# Designing an antibody Fv against a Chryseobacterium sorting domain protein

A glycine, the one residue with no side chain, sat in the middle of the site, in a loop running Asn-Val-Ala-Gly-Gln-Leu beside a patch of β-strands. The target was a secretion system C-terminal sorting domain-containing protein from the Chryseobacterium group, possibly just one domain of it. Every structure and outcome described here was computed, and none was measured.

Target sequence: MAVSDVNKVSFKYYPNPVKDILTLSSSEKVNSISIYNVAGQLIKSNKDANTIDMSTLSTGIYLIKTNIGSEIQTFKVIKK

Starting Fv: VH: QVQLVQSGAEVKKPGASVKVSCKASGYTFTDYGINWVRQAPGQGLEWMGLILSIFDFTNYAQKLQGRVTMTTDTSTSTAYMELRSLRSDDTAVYYCARMDYGGYLDYWGQGTLVTVSS VL: DIQMTQSPSSLSASVGDRVTITCKASQNIGKNLGWYQQKPGKAPKRLIYSASTLDSGVPSRFSGSGSGTEFTLTISNLQPEDFATYYCQQVAQLPWTFGQGTKLEIK

Modelled complex:
Amino acid sequence: MAVSDVNKVSFKYYPNPVKDILTLSSSEKVNSISIYNVAGQLIKSNKDANTIDMSTLSTGIYLIKTNIGSEIQTFKVIKK
Amino acid sequence: QVQLVQSGAEVKKPGASVKVSCKASGYTFTDYGINWVRQAPGQGLEWMGLILSIFDFTNYAQKLQGRVTMTTDTSTSTAYMELRSLRSDDTAVYYCARMDYGGYLDYWGQGTLVTVSS
Amino acid sequence: DIQMTQSPSSLSASVGDRVTITCKASQNIGKNLGWYQQKPGKAPKRLIYSASTLDSGVPSRFSGSGSGTEFTLTISNLQPEDFATYYCQQVAQLPWTFGQGTKLEIK
């Protein structure tokens, strides 16, 4: 019995810290970007876009879940 | 129906490590974070840290940074807290607690007494 | 880090009394405050979240108020089961922090 490995797709995100717009850059299509707070609450989500507007969010740590190509990726950013 | 069941009491010597488990049931484990809170005898509650398993995100109290590791095993719905380089002032009851979406601790485990003595 | 200071550290009261416990934050936390009750040998139990919202099953004689930096927990018509230690907790900014506790004893 085999467990499927999750392949990570190469991508970049910027800026970090972010003031207004978080941008993802990848050779694969960015299918979604979702922003969560540190308690795990979904705050905002975009579909079929490689940017998401964070300008109205309070300063602090945010957790990002993104679907790029066929893979789910997560990372953290600092909102300034 | 939400239940957090912790591993049993432990007695350790200074310099050792302890790993406390917290098995969750009655909810979707990956939907909520787990916090760890300890309480020394006769003292108040001390927040130790949290883990959000889906994000591989942890945050630890500064005084414990470098000595504590929090992990999860999502296949068994179990959270773990490991504290290393134990000292006598680490003697406490260690609680796991589920964190709701506001950051509040809505369900608590029964606590695990860890005694550190020479 | 946000410090939470409770007062008093302990108090004695009689069944039927009305008591007030205060919690002060070292900076503005909005309404991001919870109250917990702990009886000897037991895990804490959440009473109130978002400063003033009672958790399910909590008697209406408990109430919370405040925002910003100053918060109160009020217990009206004190019952024998209310003798416990009470903690506030801020959830505005990591790391989460607890007040030092207020022990409510029977007179």

The prefixes H: and L: mark the antibody's heavy and light chains, and unprefixed numbered residues belong to the target. Numbering is sequential along each chain and follows no antibody scheme.

In the starting model, CDR-H2 reached both the loop (Asn37 to Leu42) and the strands around Tyr36, Leu63 and Thr74, while CDR-H3 and CDR-L3 met the loop. A script chose the changes. Each step was made on, and compared with, the parent sequence, meaning the best design up to that point.

## Step 1: H:Leu52 to Met

H:Leu52, in CDR-H2, lay against Val38, Ala39 and Gly40. Changing it to Met was predicted to strengthen binding, and the variant became the parent sequence.

The methionine itself touched only Gly40, but the Fv settled into a different position. H:Asp31 formed a salt bridge with Lys65 and H:Phe55 reached Ile64 and Lys65, while H:Phe57 left Ile61 and Lys76, and H:Met99 left Ala39. A flexible, unbranched side chain may have allowed this better seating.

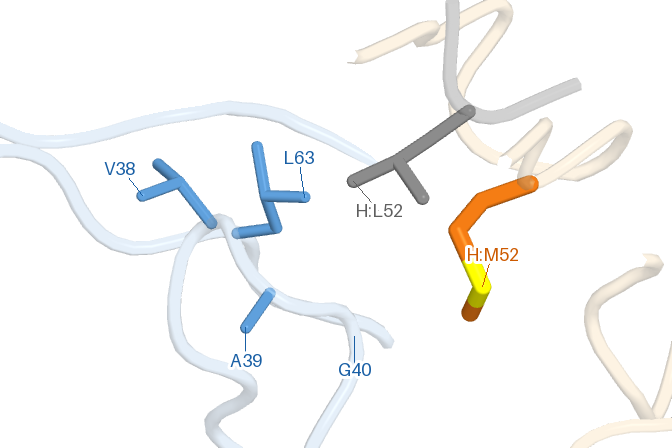
H:Leu52 to Met beside Val38, Ala39, Gly40 and Leu63, with the old side chain gray, the new one orange and target residues blue. Each close-up shows one of several predicted models, with close polar atoms joined by dashes; some don't hold up in repeat predictions, and the text doesn't count them.

## Step 2: H:Met99 to Gln and H:Tyr101 to Pro

Both positions were in CDR-H3. H:Met99 rested on Gly40, and H:Tyr101 lay against Leu42 and shared a backbone-to-backbone hydrogen bond with it. The pair outperformed the parent sequence in silico and was carried forward.

H:Gln99 hydrogen-bonded to the backbone of Ala39, and H:Pro101 kept both interactions with Leu42. An amide suits a loop whose small residues leave the backbone accessible, and proline may have stiffened CDR-H3. Neither change was tried alone, so the credit could not be divided.

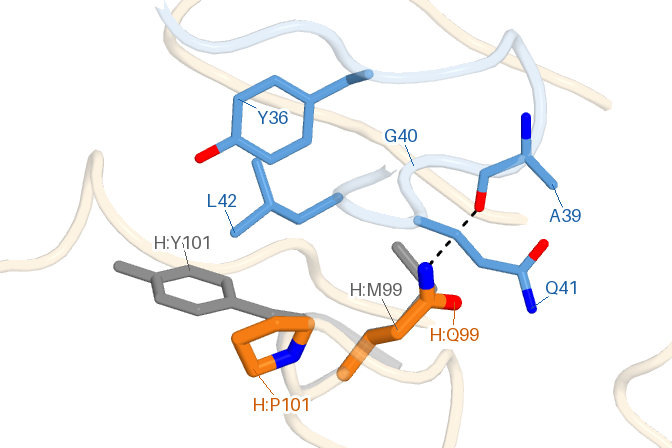
H:Met99 to Gln and H:Tyr101 to Pro, with Tyr36, Ala39, Gly40, Gln41 and Leu42.

## Step 3: H:Phe55 to Tyr

The ring of H:Phe55, in CDR-H2, sat among Tyr36, Leu63, Ile64, Lys65 and Thr74 on the strands. With Tyr here the design ranked far worse and was dropped.

The variant could not be placed reliably on the target, so its contacts were unknown. Tyrosine adds only a hydroxyl, which suggested that this snug, largely nonpolar spot had no room or hydrogen-bond partner for one.

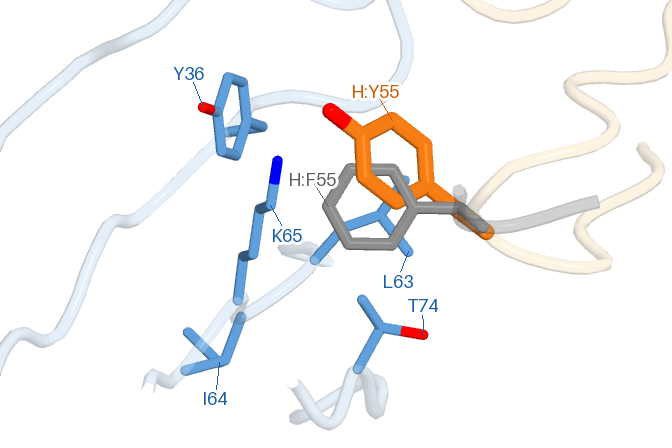
H:Phe55 to Tyr, with Tyr36, Leu63, Ile64, Lys65 and Thr74.

## Step 4: H:Ile54 to Leu and L:Asp55 to Ser

H:Ile54, in CDR-H2, only grazed Ile72 and Thr74, and L:Asp55, in CDR-L2, had no lasting contact with the target. The double change ranked better, and both residues entered the parent sequence.

H:Leu54 settled against Lys65 and Thr74, while L:Ser55 stayed out of the interface. Leucine branches farther from the backbone than isoleucine and may have fitted better along the lysine's hydrocarbon stem. That made it the likelier contributor, though no variant isolated it.

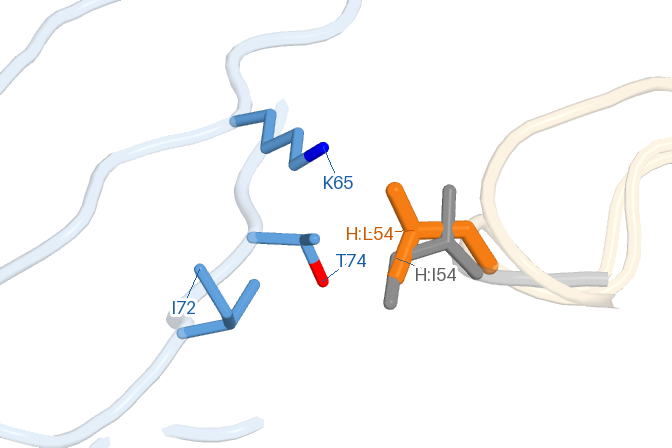
H:Ile54 to Leu, with Lys65, Ile72 and Thr74.

## Step 5: H:Met52 to Asn and H:Phe57 to Gln

In CDR-H2, H:Met52 touched Gly40 and H:Phe57 covered Val38. Replacing both with amides was predicted to weaken binding, so the parent sequence stood.

H:Asn52 hardly reached Gly40. H:Gln57 gave up Val38, lying against Leu63 and hydrogen-bonding to Lys76. The new bond probably did not repay the loss of hydrophobic cover over the loop, although either change could have been responsible.

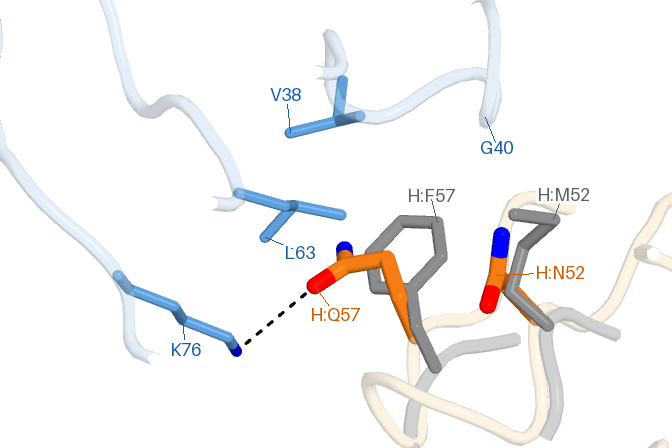
H:Met52 to Asn and H:Phe57 to Gln, with Val38, Gly40, Leu63 and Lys76.

## Step 6: H:Gly103 to Tyr

H:Gly103, in CDR-H3, made only glancing contact with Gln41. The Tyr variant underperformed by a wide margin in silico and was discarded.

No trustworthy model of the complex emerged. A large ring may have crowded the target loop, or CDR-H3 may have needed a backbone shape that glycine adopts most easily.

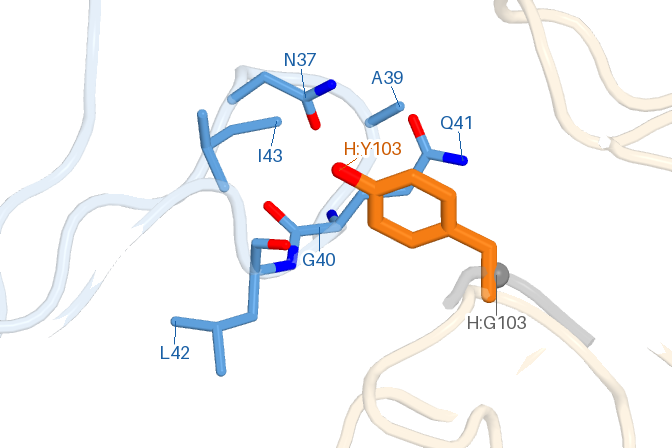
H:Gly103 to Tyr laid onto the parent sequence's pose, with Asn37, Ala39, Gly40, Gln41, Leu42 and Ile43.

## Step 7: H:Gly33 to Pro

H:Gly33, in CDR-H1, did not consistently touch the target. Proline at this position ranked better and was kept in the parent sequence.

The proline only brushed Gly40, but H:Met52 now reached Val38 and Leu63, and H:Asn59 hydrogen-bonded to the backbone of Val38. The benefit therefore looked indirect: a less flexible residue may have steadied CDR-H1 and helped position the neighbouring CDR-H2.

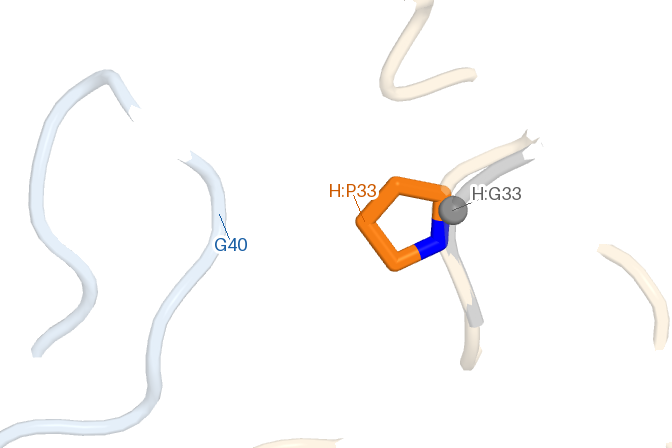
H:Gly33 to Pro, with Gly40.

## Step 8: H:Met52 to Val

By now H:Met52 spanned Val38, Ala39, Gly40 and Leu63. Changing it to Val was predicted to weaken binding sharply, and the methionine stayed.

Valine retained only Gly40 and was probably too short to bridge loop and strand. Given the earlier results with leucine and asparagine, the position appeared to favor a long, flexible, nonpolar side chain.

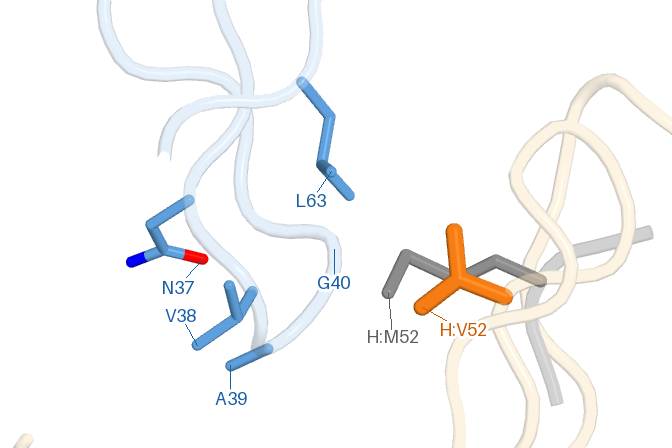
H:Met52 to Val, with Asn37, Val38, Ala39, Gly40 and Leu63.

## Step 9: L:Gln93 to Gly

L:Gln93 was in CDR-L3 but made no regular contact with the target. The Gly variant ranked about the same, and the parent sequence was retained.

Glycine did not engage the target either. The side chain apparently contributed little, despite belonging to a loop that took part in the interface.

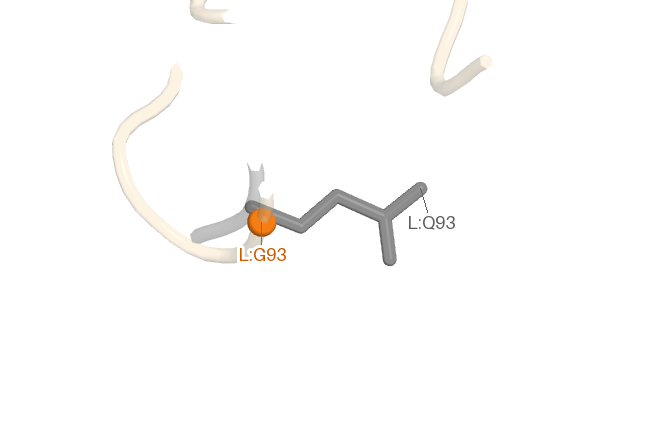
L:Gln93 to Gly, with no target residue near enough to be drawn.

## Step 10: L:Trp96 to Asp

L:Trp96, also in CDR-L3, pressed against Ala39 and Gln41. With Asp in its place the design underperformed heavily in silico and was set aside.

The aspartate fell out of contact with the target, although H:Gln99 gained a hydrogen bond to the backbone of Gly40. Removing the broad indole probably left a gap beside the loop and put a charge where it had no partner.

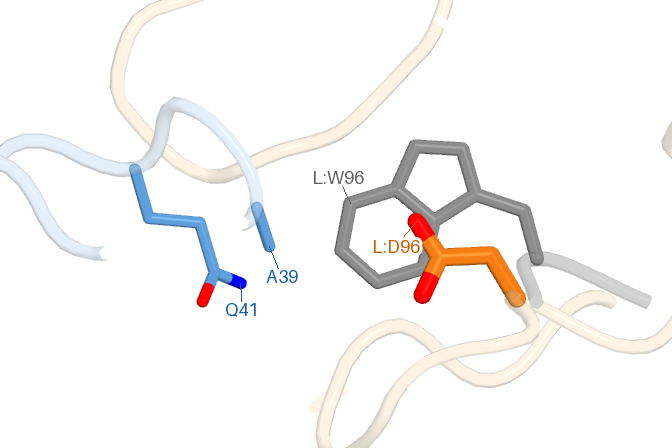
L:Trp96 to Asp, with Ala39 and Gln41.

## Step 11: H:Asn59 to Trp

H:Asn59, at the end of CDR-H2, hydrogen-bonded to the backbone of Val38. The change to Trp ranked worse and was not kept.

Tryptophan lost the bond without finding a stable contact of its own, and H:Phe57 came away from Leu63. The position seemed to suit a compact polar group, with extra bulk disturbing its neighbour.

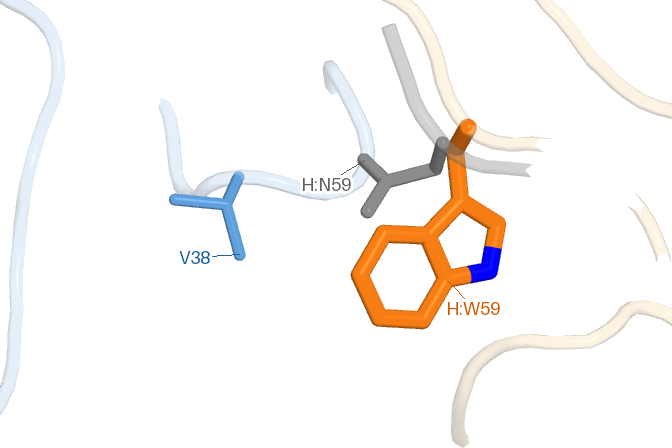
H:Asn59 to Trp, with Val38.

## Step 12: H:Pro33 to Asp and H:Leu50 to Glu

H:Pro33 skimmed Gly40, and H:Leu50, in CDR-H2, lay against Ala39. Together the changes were predicted to weaken binding greatly, and the parent sequence remained.

The variant had no dependable docked arrangement. Two carboxylates facing an uncharged loop would be costly to bury and might repel each other, but their separate effects were unknown.

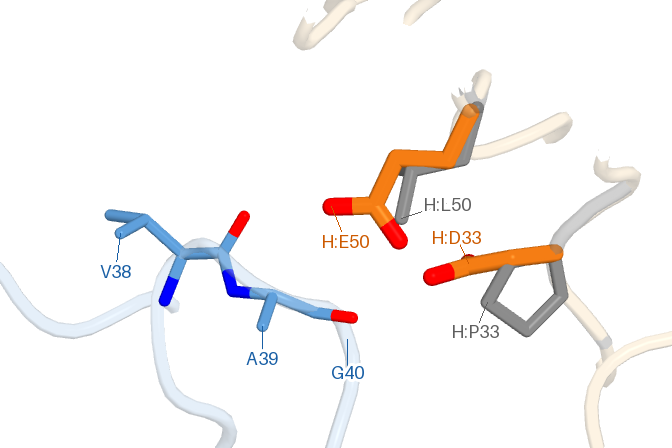
H:Pro33 to Asp and H:Leu50 to Glu laid onto the parent sequence's pose, with Val38, Ala39 and Gly40.

## Step 13: H:Pro33 to Ala and H:Pro101 to Phe

H:Pro33 lightly touched Gly40, while H:Pro101 held Leu42 through both nonpolar contact and a backbone hydrogen bond. This variant performed on a par with the parent sequence in silico and did not replace it.

H:Ala33 sat clear of the target, and H:Phe101 kept both interactions with Leu42, as tyrosine and proline had. Unless the changes offset each other, neither proline was essential. Alanine also restricts the backbone more than glycine does, which may have been enough at H:33.

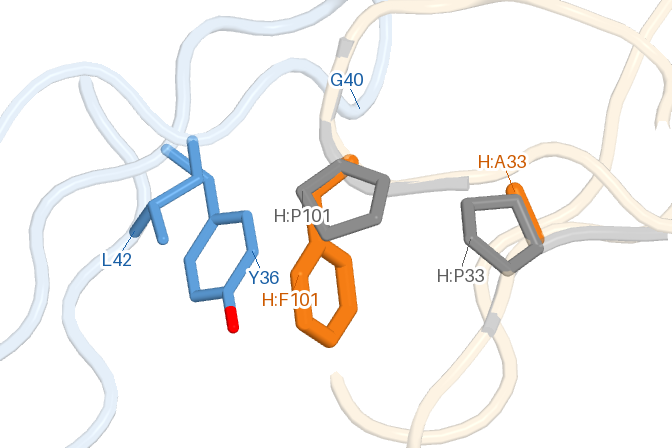
H:Pro33 to Ala and H:Pro101 to Phe, with Tyr36, Gly40 and Leu42.

## Step 14: H:Ser53 to Ala and H:Leu54 to Pro

In CDR-H2, H:Ser53 had no persistent target contact, and H:Leu54 leaned on Lys65 and Thr74. The pair ranked much worse and was rejected.

H:Ala53 stayed off the target, and H:Pro54 traded the leucine's contacts for a hydrogen bond from its backbone to Thr74. H:Met52 left Val38 and met Tyr36, H:Pro33 closed on Gly40, and H:Gln99 bonded to that glycine's backbone. These gains apparently could not offset the lost packing and a possibly distorted CDR-H2.

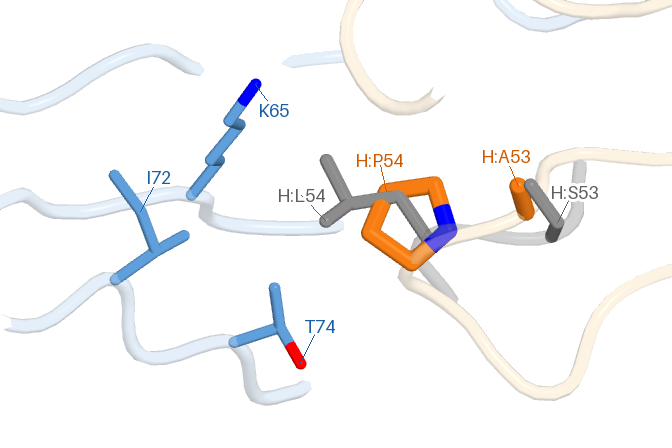
H:Ser53 to Ala and H:Leu54 to Pro, with Lys65, Ile72 and Thr74.

## Step 15: H:Leu54 to Pro and L:Lys31 to Thr

Here the change at H:Leu54, which lay against Lys65 and Thr74, was paired with one at L:Lys31, a CDR-L1 residue outside the interface. The variant underperformed severely in silico, leaving the parent sequence unchanged.

L:Thr31 formed no lasting contact. The backbone of H:Pro54 again bonded to Thr74, and H:Met52 again lost Val38. The same pattern with a different companion change pointed to the proline as the likely cause.

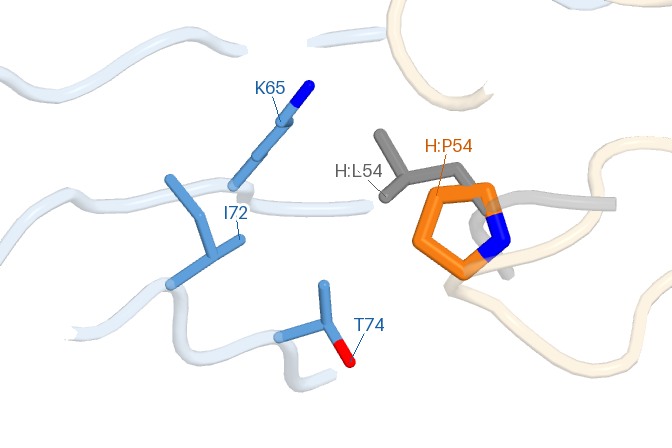
H:Leu54 to Pro, with Lys65, Ile72 and Thr74.

## Step 16: H:Gly102 to Lys and H:Gly103 to Asp

In CDR-H3, the backbone of H:Gly102 hydrogen-bonded to Gln41, which H:Gly103 just brushed. The double change was predicted to weaken binding substantially and was not carried forward.

H:Lys102 lost hold of the target, and H:Asp103 only grazed Ala39 and Gln41. The H:Asp31 salt bridge to Lys65 disappeared, as did the hydrogen bonds from H:Asn59 to Val38 and H:Pro101 to Leu42. Such widespread losses suggested that side chains here reshaped CDR-H3 and unseated the Fv.

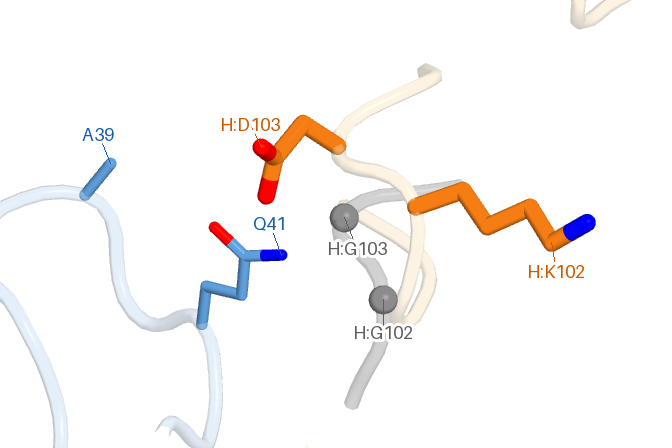
H:Gly102 to Lys and H:Gly103 to Asp, with Ala39 and Gln41.

## The final design

The best design was the one from step 7, carrying H:Pro33, H:Met52, H:Leu54, H:Gln99, H:Pro101 and L:Ser55. It ranked far better than the starting Fv, and its interface was predicted with confidence.

Final Fv: VH: QVQLVQSGAEVKKPGASVKVSCKASGYTFTDYPINWVRQAPGQGLEWMGLIMSLFDFTNYAQKLQGRVTMTTDTSTSTAYMELRSLRSDDTAVYYCARQDPGGYLDYWGQGTLVTVSS VL: DIQMTQSPSSLSASVGDRVTITCKASQNIGKNLGWYQQKPGKAPKRLIYSASTLSSGVPSRFSGSGSGTEFTLTISNLQPEDFATYYCQQVAQLPWTFGQGTKLEIK

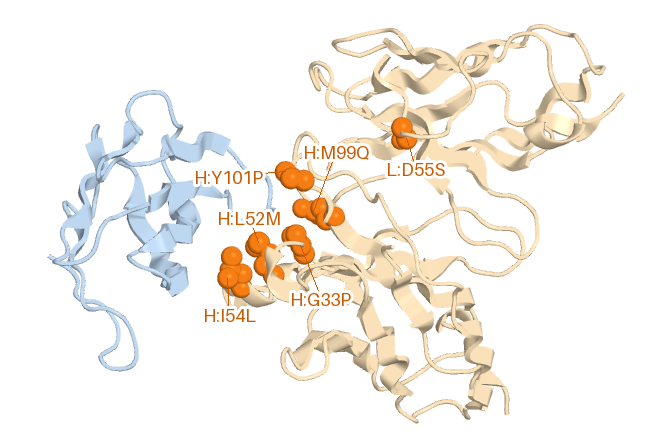
The whole final complex, with the target pale blue, the Fv pale orange and side chains that differ from the start as orange spheres.

## What the predictions favored

On the strands, the predictions favored nonpolar side chains of the right shape: phenylalanine at H:55 against Tyr36, Leu63, Ile64 and Thr74, and leucine at H:54 against Lys65 and Thr74. H:Asp31 added a salt bridge to Lys65. A long, flexible H:Met52 and an aromatic H:Phe57 linked Leu63 to Val38 in the loop.

Around the loop, they favored hydrophobic cover from H:Leu50, L:Leu94 and L:Trp96, together with amides at H:59 and H:99 bonding to the backbone of Val38 and Ala39. The antibody's own backbone held Gln41 through H:Gly102 and L:Val91, and Leu42 through H:101, where proline and aromatic rings both fitted. Proline or alanine appeared to suit H:33, and L:93 tolerated losing its side chain.

The changes to avoid were a hydroxyl on the H:55 ring, shorter side chains at H:52, proline at H:54, bulk at H:59, acidic residues facing the loop, and large or charged replacements for the glycines at H:102 and H:103. Several of these were seen only in paired changes, and all rested on predicted binding.